# Shaping a minibinder against a DUF1801 protein from Modestobacter

A site made of strands and loops asks a binder to do two chemical jobs at once. It must cover exposed aromatic and aliphatic side chains, and it must supply partners for the charges and backbone groups that lose their water as it does so. This problem was posed to a 64-residue helical minibinder by a DUF1801 domain-containing protein from an unclassified Modestobacter, whose sequence here may represent a single domain.

Target sequence: MSAPAPPDEIQQLLAGHPLAVARATLDLRDLLRTAYPELQERVRTGWHSTNHRHPQAGFVCGLFPRDTGVTLVFERGTQLPDPEGLLRGTGRTVRSLEFVAAPTPEAADAVAEFVHQAIALGRRSNLR

Starting binder: QSAELTPAQVALYIELRDRIFEYVVDEGSGAFTLSEMDEQDDEFLTPEGLARMATRLAQLERDR

The two are predicted to dock like this:
């Protein structure tokens, strides 16, 4: 079980954000911690994010609270199965989702599946 | 460490952070990765690190 980020660091990260952004961030964070307790969470004050790493896969995803929503980013996002076309971005590797409010149950399920696949991809990339 | 930045350096930090985020997340070639961002968070906490990140952004924008 990986240690969560300290509560005061999470509170400081969210302190200047609208309630909807803070709630969406906390709901997504709770999803990650509950479904994937092996992920190590770190608050990054410079980038203004929570970063989630797997012991074998490395960086998996990050939560970036913004002015009007929270962006969930996946390092190997272009390689994630996405038959519904939910992921955003046009770059070579990273894909993301944006939430302006707490995720619906359907969105939470999709996030959990993307994280599952991101962990699996990262583990394969590091093994060979 | 935030105590080391002037108001002008805070403004630069915000600009650099947001523009590099847009590169990495939206349109980048992969020249700067989320893993590297995670490893280099402390760069924003000093004037010397901000100068290096400004150089990094200029390179990334040329690579778009």
């Amino acid at each position: 079980m990986s240690a969560p980020a300290p509560p005061d660091e999470i509170q400081q990260l969210l302190a200047g954000h609208p309630l909807a952004v803070a709630r969406a961030t906390l709901d997504l964070r709770d999803l990650l911690r509950t479904a994937y307790p092996e992920l190590q969470e770190r608050v990054r004050t410079g980038w203004h994010s929570t970063n989630h790493r797997h012991p074998q896969a490395g960086f998996v995803c990050g939560l970036f609270p913004r002015d009007t929503g929270v962006t969930l980013v996946f390092e190997r996002g272009t390689q994630l199965p996405d038959p519904e076309g939910l992921l955003r971005g046009t770059g070579r590797t990273v894909r993301s989702l944006e939430f302006v409010a707490a995720p619906t149950p359907e969105a939470a399920d999709a996030v959990a599946e993307f994280v599952h696949q991101a962990i699996a991809l990262g583990r394969r990339s590091n093994l060979r | 460490q935030s105590a080391e930045l002037t108001p002008a350096q805070v403004a630069l930090y915000i600009e650099l952070r947001d523009r590099i985020f847009e590169y990495v997340v939206d349109e980048g070639s992969g020249a700067f990765t989320l893993s590297e961002m995670d490893e280099q968070d402390d760069e924003f906490l000093t004037p010397e690190g901000l100068a290096r990140m400004a150089t990094r952004l200029a390179q990334l924008e040329r690579d778009r």

All structures and effects on binding below are a model's predictions, not measurements.

In the starting complex, the binder's first two helices and neighbouring loops lay against the target's R44–H48 segment, a hydrophobic strand surface formed by target F64 and V73, and the target's T90–V94 loop. Each trial mutated the best design so far and was compared with it.

## Trial 1: R17I

Swapping in R17I left a much weaker predicted binder. In the binder's first helix, R17 had rested against target W47 and H48. With isoleucine, no reliable bound arrangement emerged. A short, branched hydrocarbon probably could not replace arginine's reach and charged tip beside these rings. The mutation was dropped.

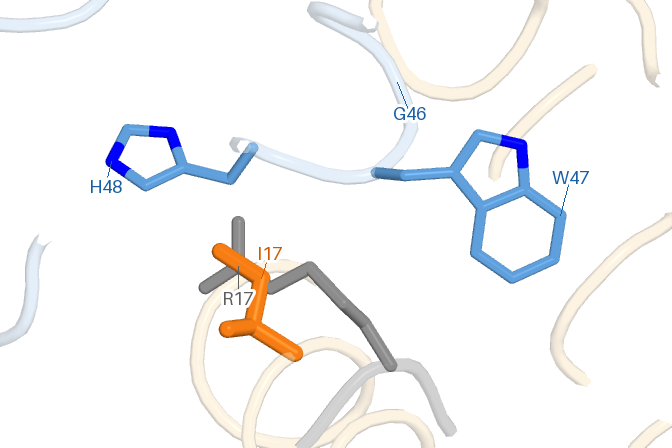
R17I near target G46, W47 and H48, with the old side chain gray, the new one orange and target residues blue. Here and below, any dashes link polar atoms that lie close in one sampled model; the text goes by what most predictions agree on, which may be fewer bonds.

## Trial 2: Q59E

For predicted binding, Q59E was essentially inconsequential. Neither glutamine nor glutamate at this position in the binder's third helix kept a lasting contact with the target, so the added charge presumably faced solvent. The starting design was retained.

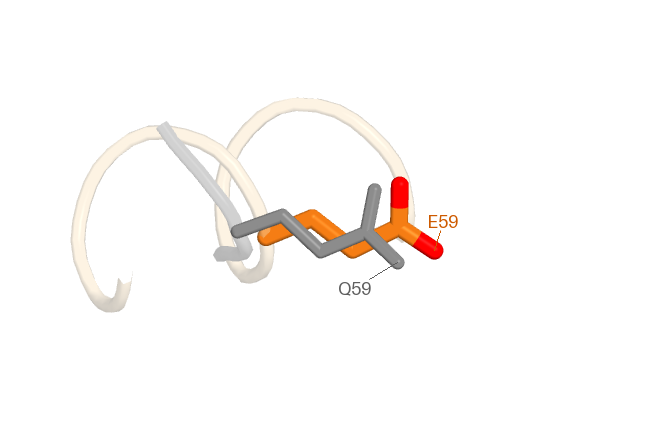
Q59E, with no target residue close enough to be drawn.

## Trial 3: M37L and Q40I

The variant carrying M37L and Q40I showed a loss of predicted affinity. In the binder's second helix, M37 had touched both target W47 and F64. Leucine kept the contacts with W47 but no longer reached F64. In the following loop, isoleucine lost Q40's faint contact with target W47. Methionine's flexible length may suit the gap between the rings, but either mutation could have been responsible, and neither was kept.

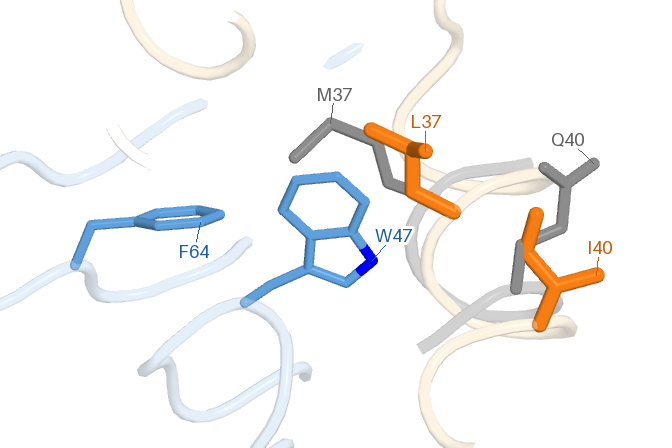
M37L and Q40I beside target W47 and F64.

## Trial 4: E27S and D38W

Together, E27S and D38W lowered the computed affinity. Binder loop residue E27 had only brushed target T90 and G91, and serine brushed G91 alone. In the second helix, D38 had formed salt bridges with target R44 and R53 and a hydrogen bond with N51. Tryptophan gave these up, spreading toward target F64 and V73 and hydrogen bonding to S49. Broader contact may have been poor compensation for leaving arginines unpaired, although D38W was not tested alone. Both were discarded.

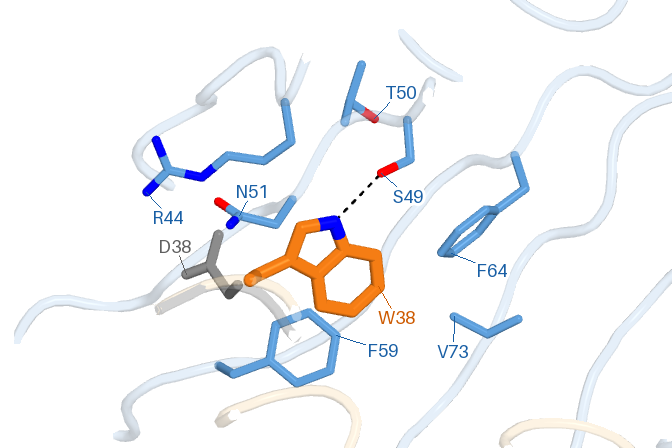
D38W among target R44, S49, N51, F59, F64 and V73.

## Trial 5: D41E and M53A

With D41E and M53A, binding was expected to decrease sharply. Binder loop residue D41 had hydrogen bonded to the backbone of target T45, G46 and W47, whereas glutamate merely grazed target R42 and R44. Alanine in the third helix lost only M53's marginal contact with target W47. The likelier cause was that glutamate's extra methylene misplaced the carboxylate, but the pair could not prove this. Neither was carried forward.

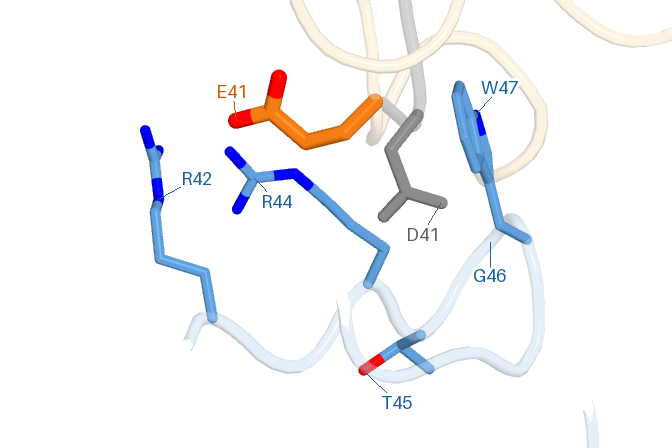
D41E near target R42 and the R44–W47 segment.

## Trial 6: Y13F and F44Y

Given Y13F and F44Y, affinity was likely to fall steeply. One removed a hydroxyl and the other added one. In the binder's first helix, phenylalanine still touched target G46 but lost Y13's hydrogen bonds to the T45 and G46 backbone. At binder loop position 44, tyrosine kept contact with target W47 but lost G46. Either change could have loosened the fit around this target loop, and both were dropped.

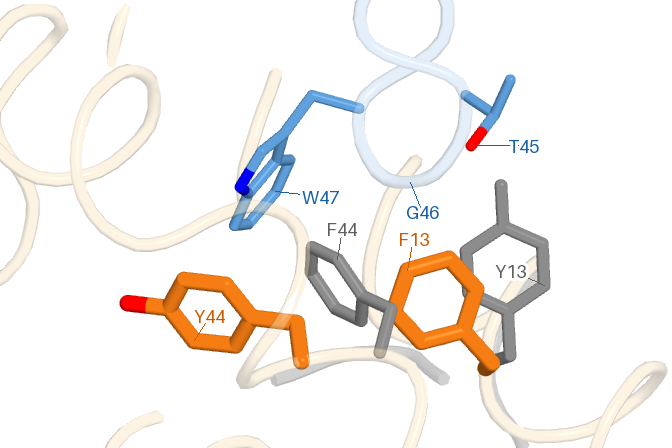
Y13F and F44Y around target T45, G46 and W47.

## Trial 7: R17W

Introducing R17W made the binder far weaker in the prediction. Arginine's contacts with target W47 and H48 gave way to a complex that could not be placed with confidence. Since a large ring fared as poorly as isoleucine, hydrophobic bulk appeared to be no substitute for a flexible, charged side chain. R17 stayed.

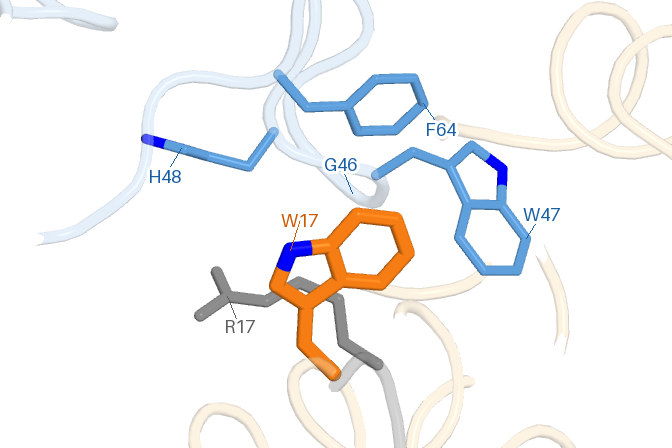
R17W near target G46, W47, H48 and F64.

## Trial 8: D26R and F32P

The combination of D26R and F32P was beneficial for predicted binding. At the end of the binder's first helix, D26 had made backbone hydrogen bonds with target T90 and G91, which arginine only skimmed. In the adjoining loop, proline lay against target W47 as phenylalanine had.

Elsewhere, binder R17 gained a hydrogen bond to target H48, F21 reached target V73, and E27 settled against target G91, while some other contacts lapsed. Proline may have stiffened the loop, and arginine may have relieved the binder's crowding of negative charge, but their contributions could not be separated. This became the best design so far.

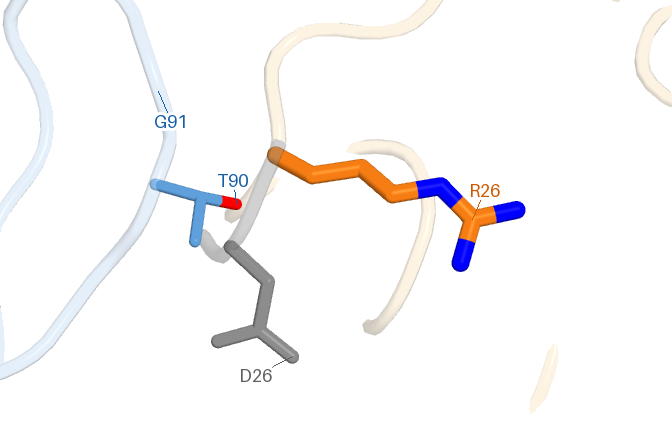
D26R beside target T90 and G91.

## Trial 9: Y13F

Y13F alone caused a large loss of predicted affinity. Without its hydroxyl, the ring could not hydrogen bond to the backbone of target T45 and G46 and scarcely touched them. Binder Q40 and D41 also lost hydrogen bonds to that loop. The hydroxyl therefore seemed to anchor a wider polar network, and its removal may have sufficed to explain trial 6. Tyrosine was retained.

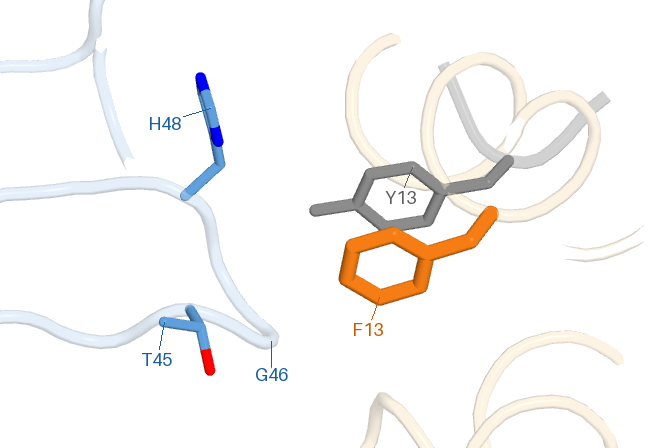
Y13F near target T45, G46 and H48.

## Trial 10: Q1Y

With Q1Y, binding was expected to weaken. Neither residue at the binder's N-terminus made a persistent contact with the target, so the contacts did not explain the result. The mutation was not kept.

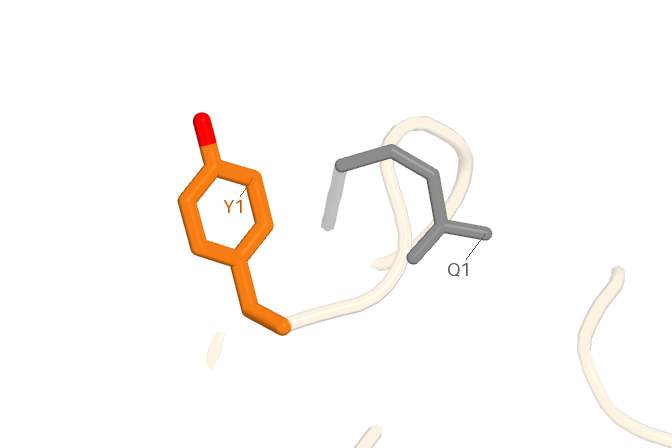
Q1Y, with the old binder laid onto the new pose and no target residue near enough to draw.

## Trial 11: Q40E

Under Q40E, the modelled affinity dropped greatly. The backbone of binder Q40 had hydrogen bonded to target W47. Glutamate bonded to W47 through its side chain and to target R44 through its backbone, and binder D42 gained contacts with target R44 and T45. However, binder R17 lost its hydrogen bond to target H48, and P32 left target W47. A neutral amide may suit this already acidic loop better, preserving the surrounding fit. Q40 remained.

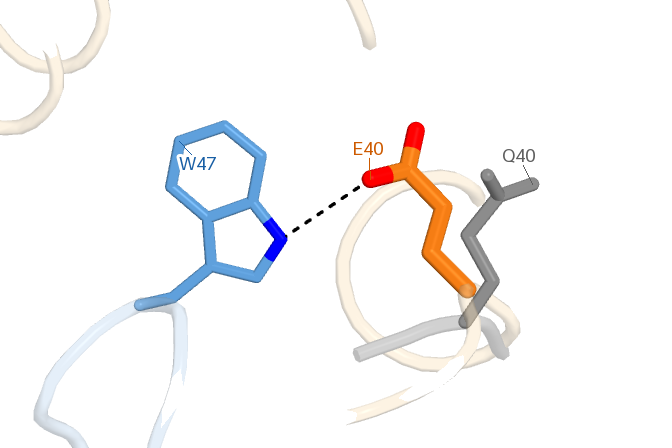
Q40E beside target W47.

## Trial 12: R26G and F44L

Swapping in R26G and F44L gave a far weaker predicted binder. Like arginine, glycine at binder position 26 had only marginal contact with the target. Leucine lost F44's packing against target G46 and W47, and hydrogen bonds from binder Q40 and D41 to the same loop disappeared. Losing the flat ring was a plausible cause, though glycine could also have destabilized the helix end. Both were dropped.

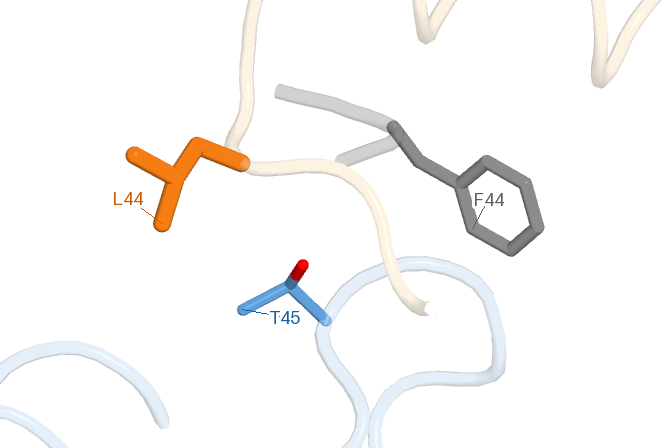
F44L near target T45, with the old binder laid onto the new pose.

## Trial 13: Y13L and D41A

For predicted binding, Y13L with D41A was very harmful. Binder Y13 and D41 had both hydrogen bonded to the backbone of the target loop around G46. Leucine offered only packing against target G46, and alanine against W47. New salt bridges from binder D38 and D42 to target R44 did not compensate. The result fitted a need for polar partners at this backbone, without isolating D41's share. Neither mutation was kept.

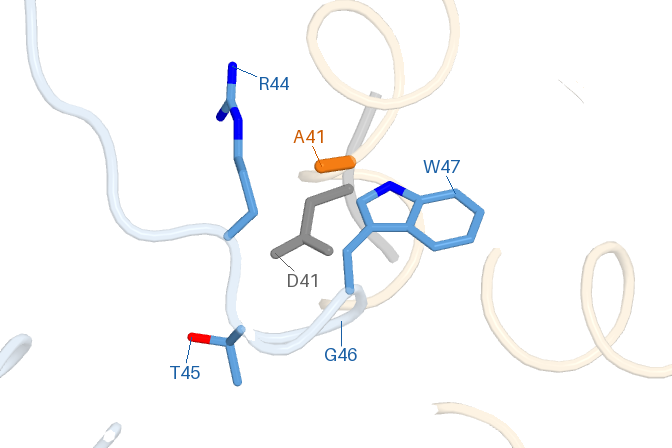
D41A beside target R44, T45, G46 and W47.

## Trial 14: S35T

The S35T variant had about the same predicted affinity. In the binder's second helix, both serine and threonine hydrogen bonded to target E75 through backbone and side chain. The hydroxyl was preserved, and the extra methyl apparently mattered little. Serine stayed.

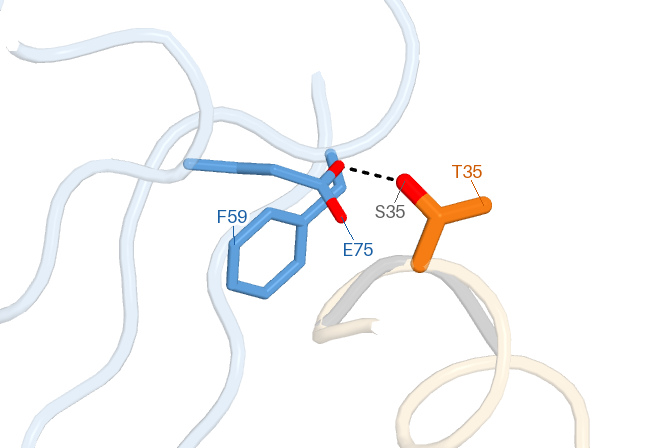
S35T near target F59 and E75.

## Trial 15: R17Q

R17Q produced a large decline in computed affinity. Glutamine still touched target H48 but lost arginine's hydrogen bond to it, and binder D18 came close to the like-charged target D67. Salt bridges gained elsewhere did not offset the change. With isoleucine, tryptophan and glutamine all disfavored, this position seemed to need arginine's length, charge or both. R17 was retained.

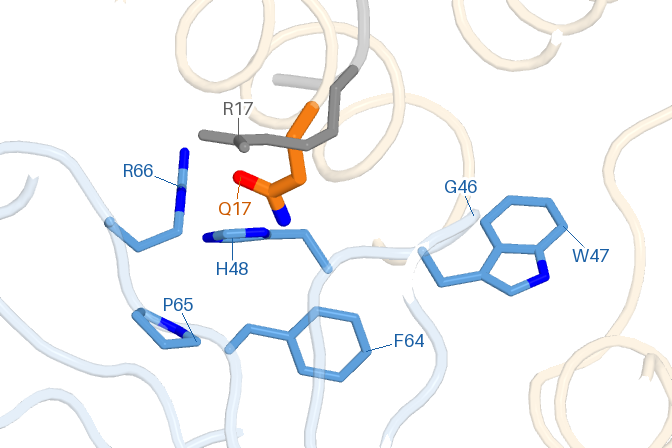
R17Q near target W47, H48, F64 and R66.

## Trial 16: V25L

With V25L, binding was expected to increase. Near the end of the binder's first helix, both valine and leucine only lightly touched target V73, G91 and V94, so the contacts offered no clear explanation. Leucine generally favors helices more than β-branched valine does, which may have helped. This became the best design so far.

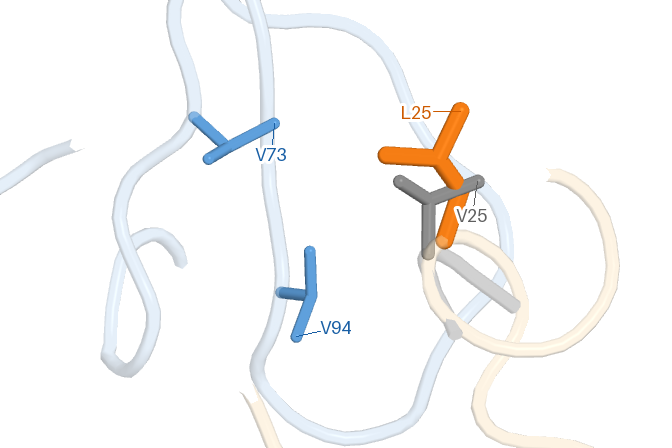
V25L near target V73 and V94.

## Trial 17: F21L and E27K

Given F21L and E27K, affinity was predicted to fall sharply. In the binder's first helix, F21 had spanned target F64, R66, T71 and V73, whereas leucine reached only F64. In the best design so far, binder E27 formed a salt bridge with target R92 and hydrogen bonds to the R92–V94 backbone and the T93 side chain. Lysine made only glancing contact with target G91 and R92. Reduced packing and charge reversal could each have contributed, and both mutations were discarded.

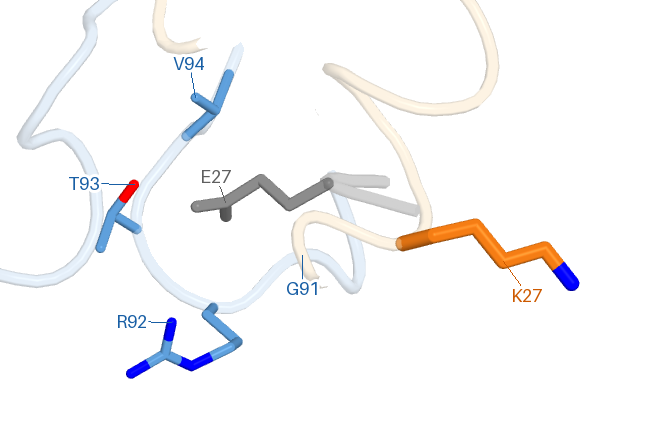
E27K beside target G91, R92, T93 and V94.

## What this target wants from a binder

The best design overall carried V25L, D26R and F32P. It had a confidently modelled interface and was predicted to bind better than the starting design.

Final binder: QSAELTPAQVALYIELRDRIFEYVLREGSGAPTLSEMDEQDDEFLTPEGLARMATRLAQLERDR

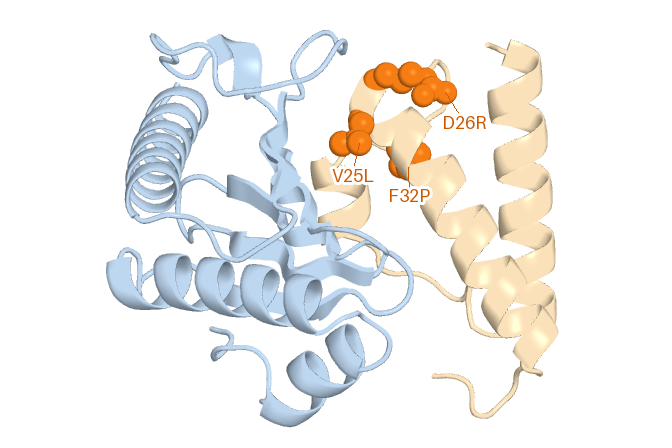
The final complex, with the target pale blue, the binder pale orange and side chains that differ from the start as orange spheres.

The predictions favor precise polar contacts around the target's T45–H48 segment. Single mutations supported a tyrosine hydroxyl at binder position 13, arginine at 17 and neutral glutamine at 40. Paired mutations suggested, less firmly, a short carboxylate at 41 and phenylalanine at 44.

In the final model, binder I20, P32, M37 and F44 surrounded target W47, while F21 and L34 covered target F64 and V73. Acidic binder residues met the target's arginines: D18 and E22 paired with R66, E27 with R92, and D38 with R53. Either serine or threonine at binder position 35 served target E75. The predictions also favor leucine at 25, and arginine at 26 together with proline at 32.

They disfavor trading these polar contacts for hydrophobic bulk, adding a negative charge at binder position 40, and, on the evidence of paired mutations, shrinking the aromatic side chains at 21 and 44 or reversing the charge at 27.